Fitting a small helical binder to the G domain of eIF2 subunit 3

A leucine sits on a loop of this target between a glutamine and a lysine, a greasy side chain in polar company. It belongs to the tr-type G domain of human eukaryotic translation initiation factor 2 subunit 3, which here meets a 73-residue minibinder. All structures and binding effects are computed, not measured, and may be mistaken.

Target sequence: QATINIGTIGHVAHGKSTVVKAISGVHTVRFKNELERNITIKLGYANAKIYKLDDPSCPRPECYRSCGSSTPDEFPTDIPGTKGNFKLVRHVSFVDCPGHDILMATMLNGAAVMDAALLLIAGNESCPQPQTSEHLAAIEIMKLKHILILQNKIDLVKESQAKEQYEQILAFVQGTVAEGAPIIPISAQLKYNIEVVCEYIVKKIPVPPR

Starting binder: LELEDYKTNFFKAFEKFEESYEKHIELPIDDPDKIYEDFDKWLEENGYDEKSTSDELIEAMIKFYDKIEKERQ

Backbone model:
């Protein structure tokens, strides 16, 4: 159906490729931008389908799921106690963004190529990191209106540490282009809370005109 | 969908992990990227794939950390 171009933005250690794998099922050894100083922004290197279960008894966000692009557009539920089919509601195409020199790559490419950004911040590291200001500046230059902050790797920290980092992120984004963006705790490694990310993409990121 | 809904989901997300992983947060992890790479390899060797659910992966992580803890003794 409708396709949304989504950029993963953040330091390589914050789990960009793992988030793409969790959503799309595309196993990548690594993204070029994460390992090398590559200033090219690349479209379409990984694709996913987001589905919604058509059983009204299945609550949000559990009724949302993502699969790789080879999965049929409709398939029966495997959630115990539910009926019906997961039905395709969104195509997602990932944009491969540089991790180290994103501000330079953004300026050289000159045009916004993504509809939304997933800004990744690892939960086991302090916020802000030195690169986070560059990531926000790049988002501002790209004029992105839809930003989702993913607080990743929450399986590596205590709840108290995650809550402290959550407040640090809130304070850091005040007055920036990311102010007001939701902050979703996830573990991409464990596919934890990925259905919440899928729900947000479907409900809050407008489909661009075709 | 309101921003307050995401804040509420944030705190509920941690209940599951703290009940399941409390002791594993205390393990010394020298290189988290290496641990995740080893976990991915372990998952493939133990029959997990892209279709594995979050609950299955959480249980797998518990088993994997137990293995690491025994190997450090």
């Amino acid at each position: 159906q409708a396709t949304i171009n989504i950029g993963t933005i953040g330091h390589v250690a914050h789990g960009k490729s793992t988030v793409v794998k969790a959503i799309s099922g595309v196993h990548t050894v690594r993204f070029k931008n994460e390992l090398e100083r590559n200033i090219t922004i690349k479209l379409g290197y990984a694709n996913a389908k987001i589905y919604k279960l058509d059983d009204p008894s299945c609550p949000r966000p559990e009724c949302y799921r993502s699969c790789g692009s080879s999965t049929p557009d409709e398939f029966p539920t495997d959630i115990p106690g539910t009926k019906g089919n997961f039905k395709l509601v969104r195509h997602v195409s990932f944009v491969d963004c540089p991790g180290h020199d994103i501000l330079m790559a953004t300026m050289l490419n000159g045009a916004a190529v993504m509809d939304a950004a997933l800004l990744l911040i690892a939960g086991n590291e302090s916020c802000p990191q030195p690169q986070t200001s560059e990531h926000l500046a790049a988002i501002e230059i790209m004029k992105l209106k839809h930003i989702l902050i993913l607080q990743n790797k929450i399986d590596l920290v205590k709840e108290s540490q995650a809550k402290e980092q959550y407040e640090q992120i809130l304070a850091f984004v005040q007055g920036t282009v990311a102010e007001g963006a939701p902050i979703i705790p996830i573990s991409a490694q464990l596919k934890y809370n990925i259905e919440v990310v899928c729900e947000y993409i479907v409900k809050k990121i407008p489909v661009p005109p075709r | 969908l309101e921003l307050e809904d995401y804040k509420t989901n944030f705190f509920k997300a941690f209940e599951k992990f703290e009940e399941s992983y409390e002791k594993h947060i205390e393990l010394p992890i020298d290189d988290p990227d290496k641990i995740y790479e080893d976990f991915d390899k372990w998952l493939e060797e133990n029959g997990y794939d892209e279709k594995s659910t979050s609950d299955e992966l959480i249980e797998a992580m518990i088993k994997f950390y137990d293995k690491i803890e025994k190997e450090r003794q």

That leucine is target L190, initially surrounded by binder F17, F39, L57, I58 and M61. Every edit is to the binder, and each mutant is compared with the parent sequence, the best design so far. Residues numbered above 73 belong to the target, and lower numbers are the binder's unless stated otherwise.

The first mutant combines F14R, P32K, D33A and L57Y, and it scores far below the parent sequence. F14, in the second helix, had rested against I154, E159 and A162, while D33 paired with K153 and L57 covered L190 and K191. Disturbing these may be costly, but the mutant cannot be placed reliably and no single edit can be blamed.

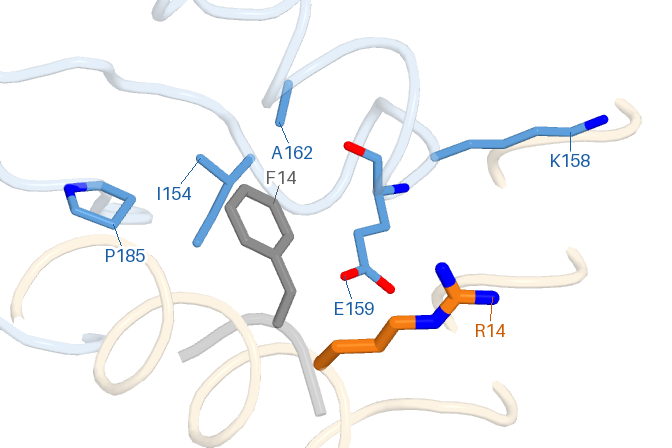
F14R, with the old side chain in gray, the new one in orange, and target I154, K158, E159, A162 and P185 in blue. Each close-up shows one of several predicted models, with close polar atoms joined by dashes; a bond that most other predictions lack is treated as absent in the text.

With K7P, H24D, E26K and I68K, predicted binding is about unchanged. E26 gives up its salt bridge to K158, the binder shifts, and none of the new side chains keeps hold of the target. That bridge appears dispensable. A tie is not carried forward, so the parent sequence stays.

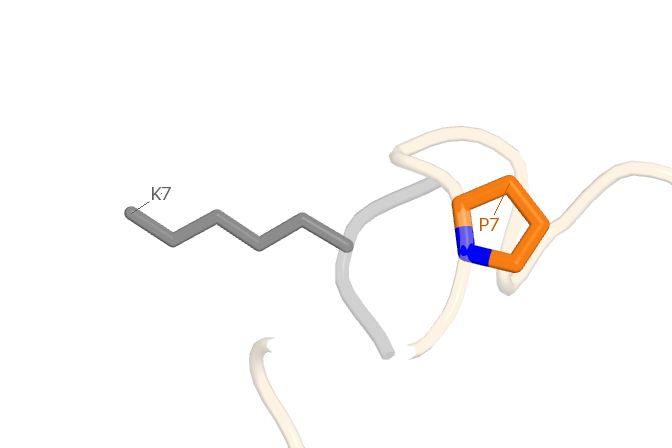
K7P, with the old binder overlaid on the new pose and no target residue near enough to draw.

L1W, I29F, Y36N and D40F together reduce predicted binding sharply. In the third helix, Y36 had lain against K153, L156 and Q189 and hydrogen bonded to D155, while D40 bonded to Q189. Asparagine lacks tyrosine's reach and a phenylalanine side chain cannot replace that bond, though the new pose is too uncertain to confirm either explanation.

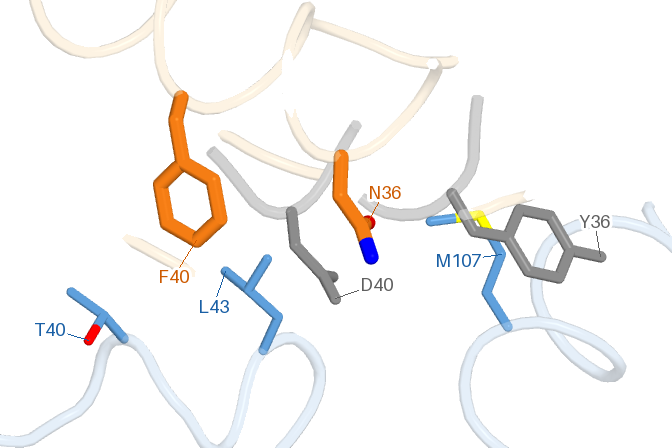
Y36N and D40F, with the old binder overlaid on the new pose near target T40, L43 and M107.

Y6F alone scores level with the parent sequence. Either ring in this first-helix position touches P182, I184, V196 and Y200, so the hydroxyl seems to add little on this mostly nonpolar patch.

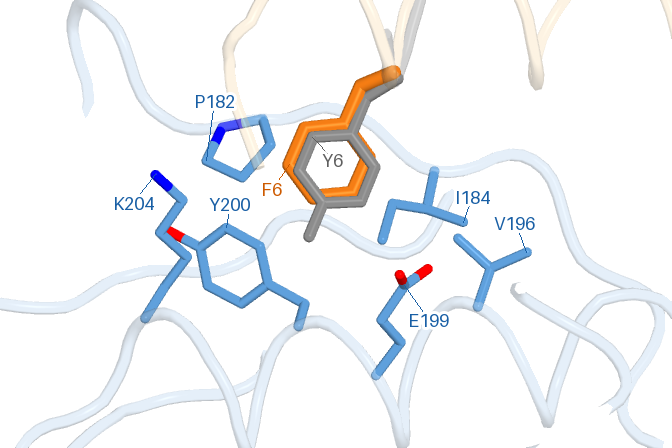
Y6F beside target P182, I184, V196 and Y200.

Predicted binding is reduced by N9D, E18R, I25F and S52D. R18 removes a negative charge near E159 and bonds to the backbone of V157, but D9 brings another negative charge close to that same glutamate. F25 also loses the isoleucine's contact with V157 and K158 as the binder moves. These costs may outweigh the new bond.

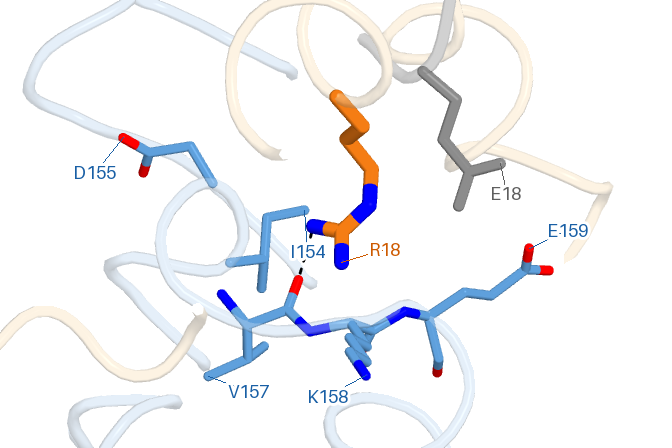
E18R, with the old binder overlaid on the new pose near target V157, K158 and E159.

A13W, in the second helix, leaves predicted binding essentially unchanged. Alanine touched P185 and Y192, whereas tryptophan spans I154, D155, L190 and Y192. The binder repositions and F10 leaves Q151 and K163, so the gain may be cancelled by losses next door.

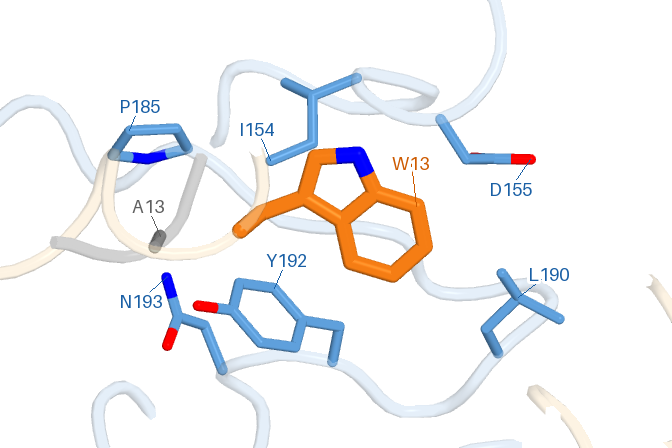
A13W among target I154, D155, P185, L190 and Y192.

A mutant carrying K7M, F11W, K12L and E18K scores about the same as the parent sequence. W11 adds Y166 to the existing K163 contact, and K18 lies against E159, replacing a like-charge pairing. Both look sensible locally, but the binder again shifts and F10 again loses Q151 and K163.

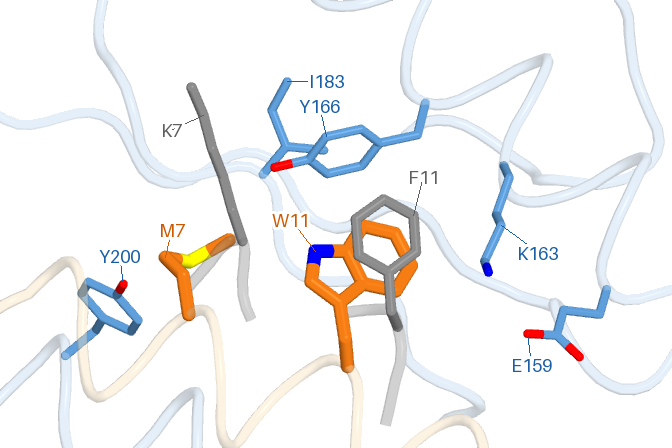
F11W and K7M near target E159, K163, Y166, I183 and Y200.

I35L improves predicted binding, and this mutant becomes the parent sequence. Neither side chain at this third-helix position holds a lasting contact with the target. Elsewhere, L1 leaves K204 and A13 loses its backbone hydrogen bond to Y192. The contacts do not explain the gain.

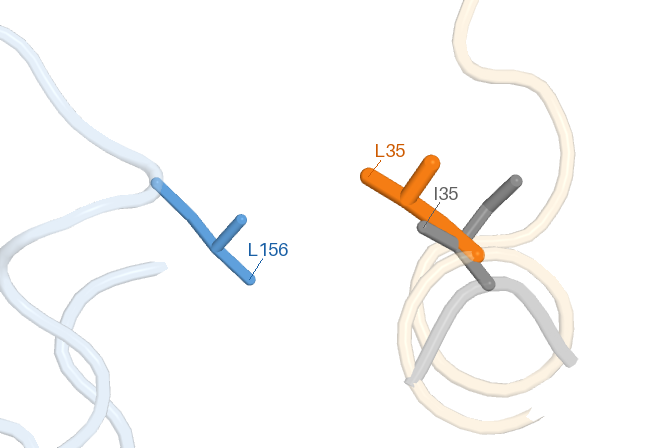
I35L with target L156.

Adding D30K, D40N, M61Y and I62N gives a mutant that scores below the parent sequence. N40 keeps the bond to Q189, and Y61 retains L190 while adding hydrogen bonds to D155, so the interface offers no clear cause. Positions 30 and 62 lie off the target, and any cost there would presumably be indirect.

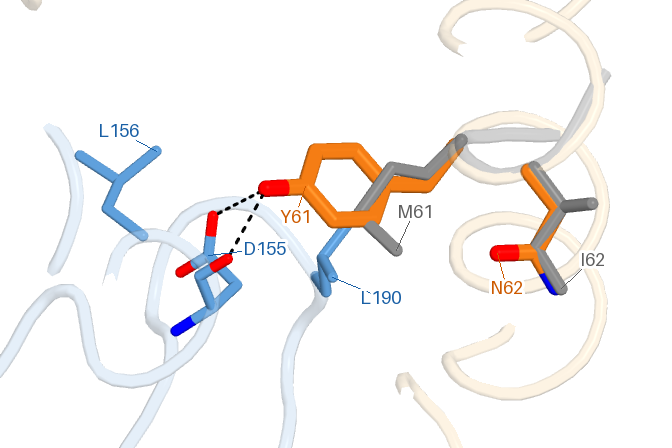
M61Y and I62N with target D155, L156 and L190.

Y6M, F14R, F17M and D40H leave predicted binding roughly where it was. In a shifted pose, M6 trades I184 and V196 for E199, Y200, K203 and K204. M17 lacks the ring's contact with L190, H40 still bonds to Q189, and R14 bonds to the backbone of I154 and V157. Arginine at 14 is thus tolerated in this company, perhaps because it finds polar partners.

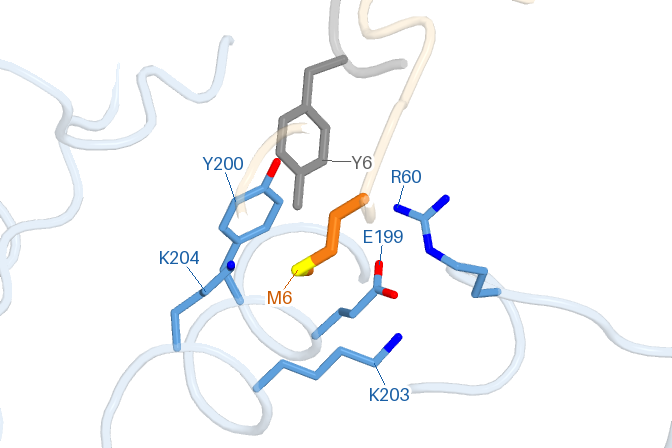
Y6M, with the old binder overlaid on the new pose near target R60, E199, Y200, K203 and K204.

The combination of L1W, A13W, Y21I and Y36T about ties with the parent sequence. I21 abandons the tyrosine's contacts with L156, V157 and K158. T36 loses K153, D155 and L156, making only a backbone hydrogen bond to Q189. Meanwhile W13 spreads over I184, P185, N193 and V196, and that added packing may compensate.

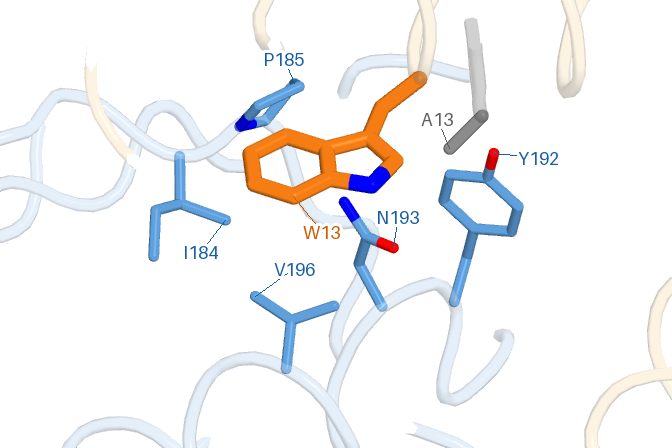
A13W, with the old binder overlaid on the new pose near target I184, P185, Y192, N193 and V196.

With E26K, D40N, K51N and I62N, predicted binding is improved, and all four edits enter the parent sequence. N40 bonds to Q189 just as aspartate did, position 51 still only grazes K191, and positions 26 and 62 stay off the target. M61 even loses L190, so the contacts leave the gain unexplained. D40N and I62N also appeared in a mutant that scored lower, a reminder that grouped edits cannot be judged individually.

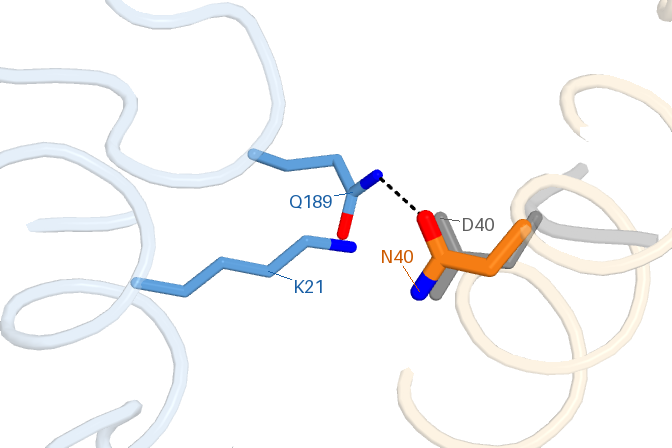
D40N with target K21 and Q189.

Y36Q on its own scores far below the parent sequence. Glutamine still touches Q189 and finds a hydrogen bond to target T18, but it loses K153, L156 and the bond to D155. Tyrosine probably suits this spot by offering a broad ring and a polar tip together. The earlier threonine lost those contacts too, but came with other edits that may have masked the cost.

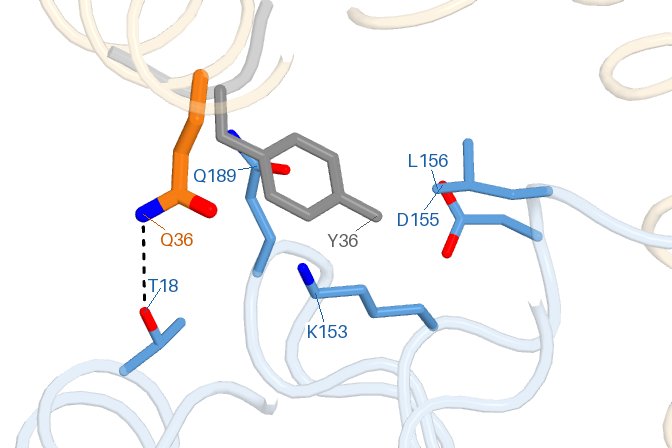
Y36Q among target T18, K153, D155, L156 and Q189.

F11K, P28G, E37K and E69L improve predicted binding slightly and are carried forward. F11 had leaned on E159 and K163, while K11 merely brushes E159, and the other three positions stay clear of the target. F10 picks up Y166 and M61 regains L190, although L1 leaves E199 and Y200. The small gain may come from this resettling.

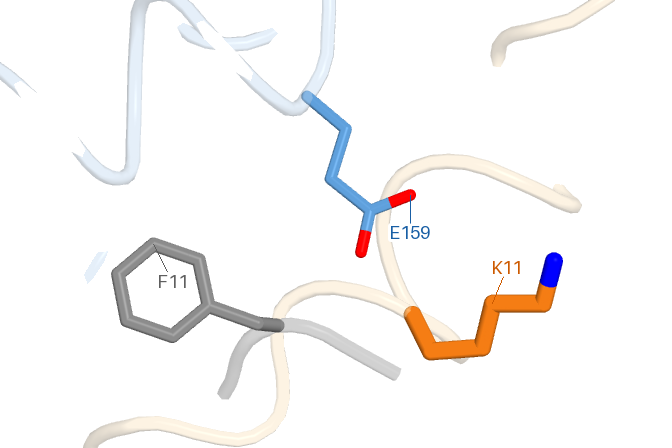
F11K, with the old binder overlaid on the new pose near target E159.

For E2S, Y6K, T8D and N40D, predicted binding is greatly reduced. K6 loses the ring's contact with V196, D8 loses the threonine's with Y166, and F10 comes away from Q151 and Y166. D40 keeps the Q189 bond. Charges may be poorly suited to these packing positions, though none of the edits is tested alone.

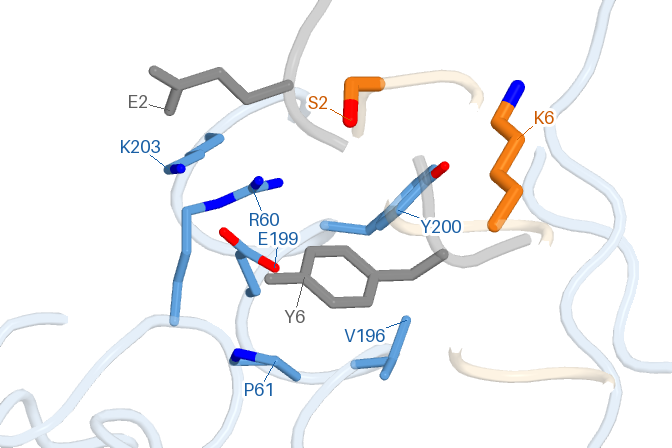
Y6K and E2S near target R60, V196, E199 and Y200.

The mutant with F10E, K12V, F39H and S52F falls below the parent sequence. F10 had nestled among Q151, E159, A162, K163, Y166 and P185, while glutamate only skims K163. H39 bonds to Q189 but no longer covers L190. V12 gains I154, P185 and Y192, apparently too little to make up for the lost packing.

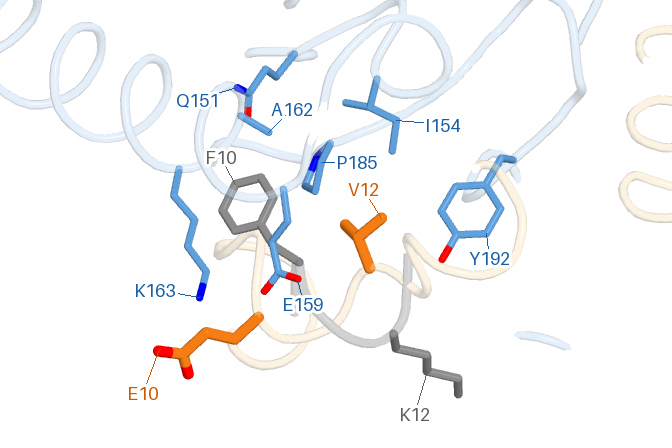
F10E and K12V near target Q151, I154, A162, K163, P185 and Y192.

F10T, L35W, N40Q and L57K score far below the parent sequence. Of the ring's partners, T10 retains only P185. K57 keeps L190 but loses K191, Q40 still bonds to Q189, and the binder shifts. The result fits a need for a large nonpolar side chain at position 10 without isolating it.

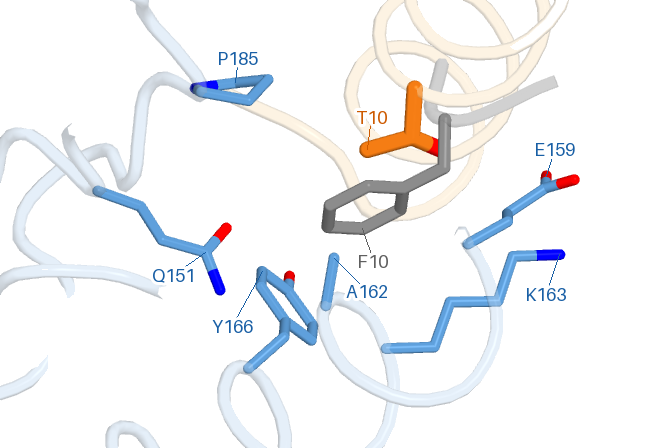
F10T with target Q151, E159, A162, K163, Y166 and P185.

Making Y6F, F17Y, L35F and S54I reduces predicted binding steeply. F17 had sat among I154, D155, L190 and Y192, where an added hydroxyl might fit badly. S54 had bonded to the backbone of L190, which an isoleucine side chain cannot do. No dependable pose emerges, so these remain guesses.

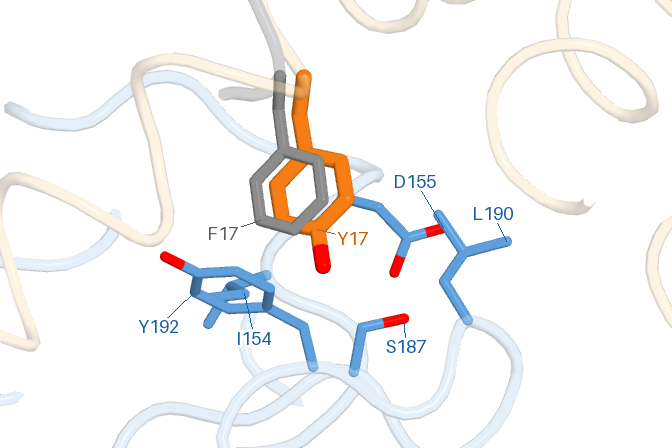
F17Y among target I154, D155, S187, L190 and Y192.

The best design overall carries F11K, E26K, P28G, I35L, E37K, D40N, K51N, I62N and E69L. It scores far above the starting binder, and its interface is predicted with confidence.

Final binder: LELEDYKTNFKKAFEKFEESYEKHIKLGIDDPDKLYKDFNKWLEENGYDENSTSDELIEAMNKFYDKILKERQ

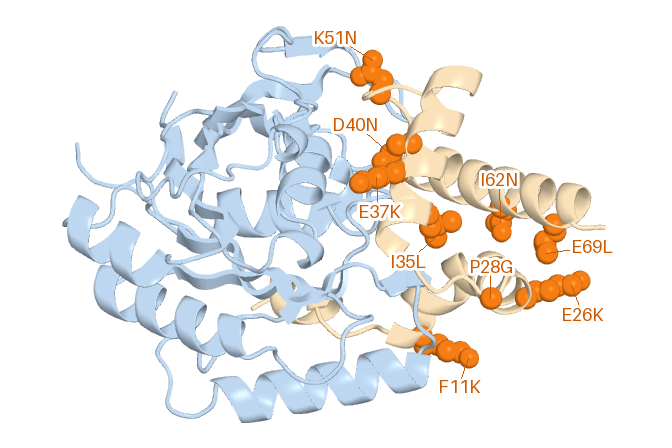
The final complex, with the target in pale blue, the binder in pale orange and side chains that differ from the start as orange spheres.

The predictions favor keeping the binder's aromatic face intact, since the gains came mostly from edits at or beyond the edge of the interface. The clearest preferences, each tested alone, are tyrosine over glutamine at 36, where it covers K153 and L156 and bonds to D155, and leucine over isoleucine at 35. Grouped edits suggest phenylalanine at 10, between A162, Y166 and P185, and an uncharged, bulky residue at 6.

Around L190, the favored model keeps nonpolar F17, F39, L57, I58 and M61, with serine at 54 bonding to the target backbone and asparagine at 40 bonding to Q189. The predictions argue against shrinking position 36 without compensation, against small polar or acidic residues at 10, and more tentatively against charges at 6 and 8. They also give little reward for extra bulk that wins contacts in one place while pulling the binder away in another.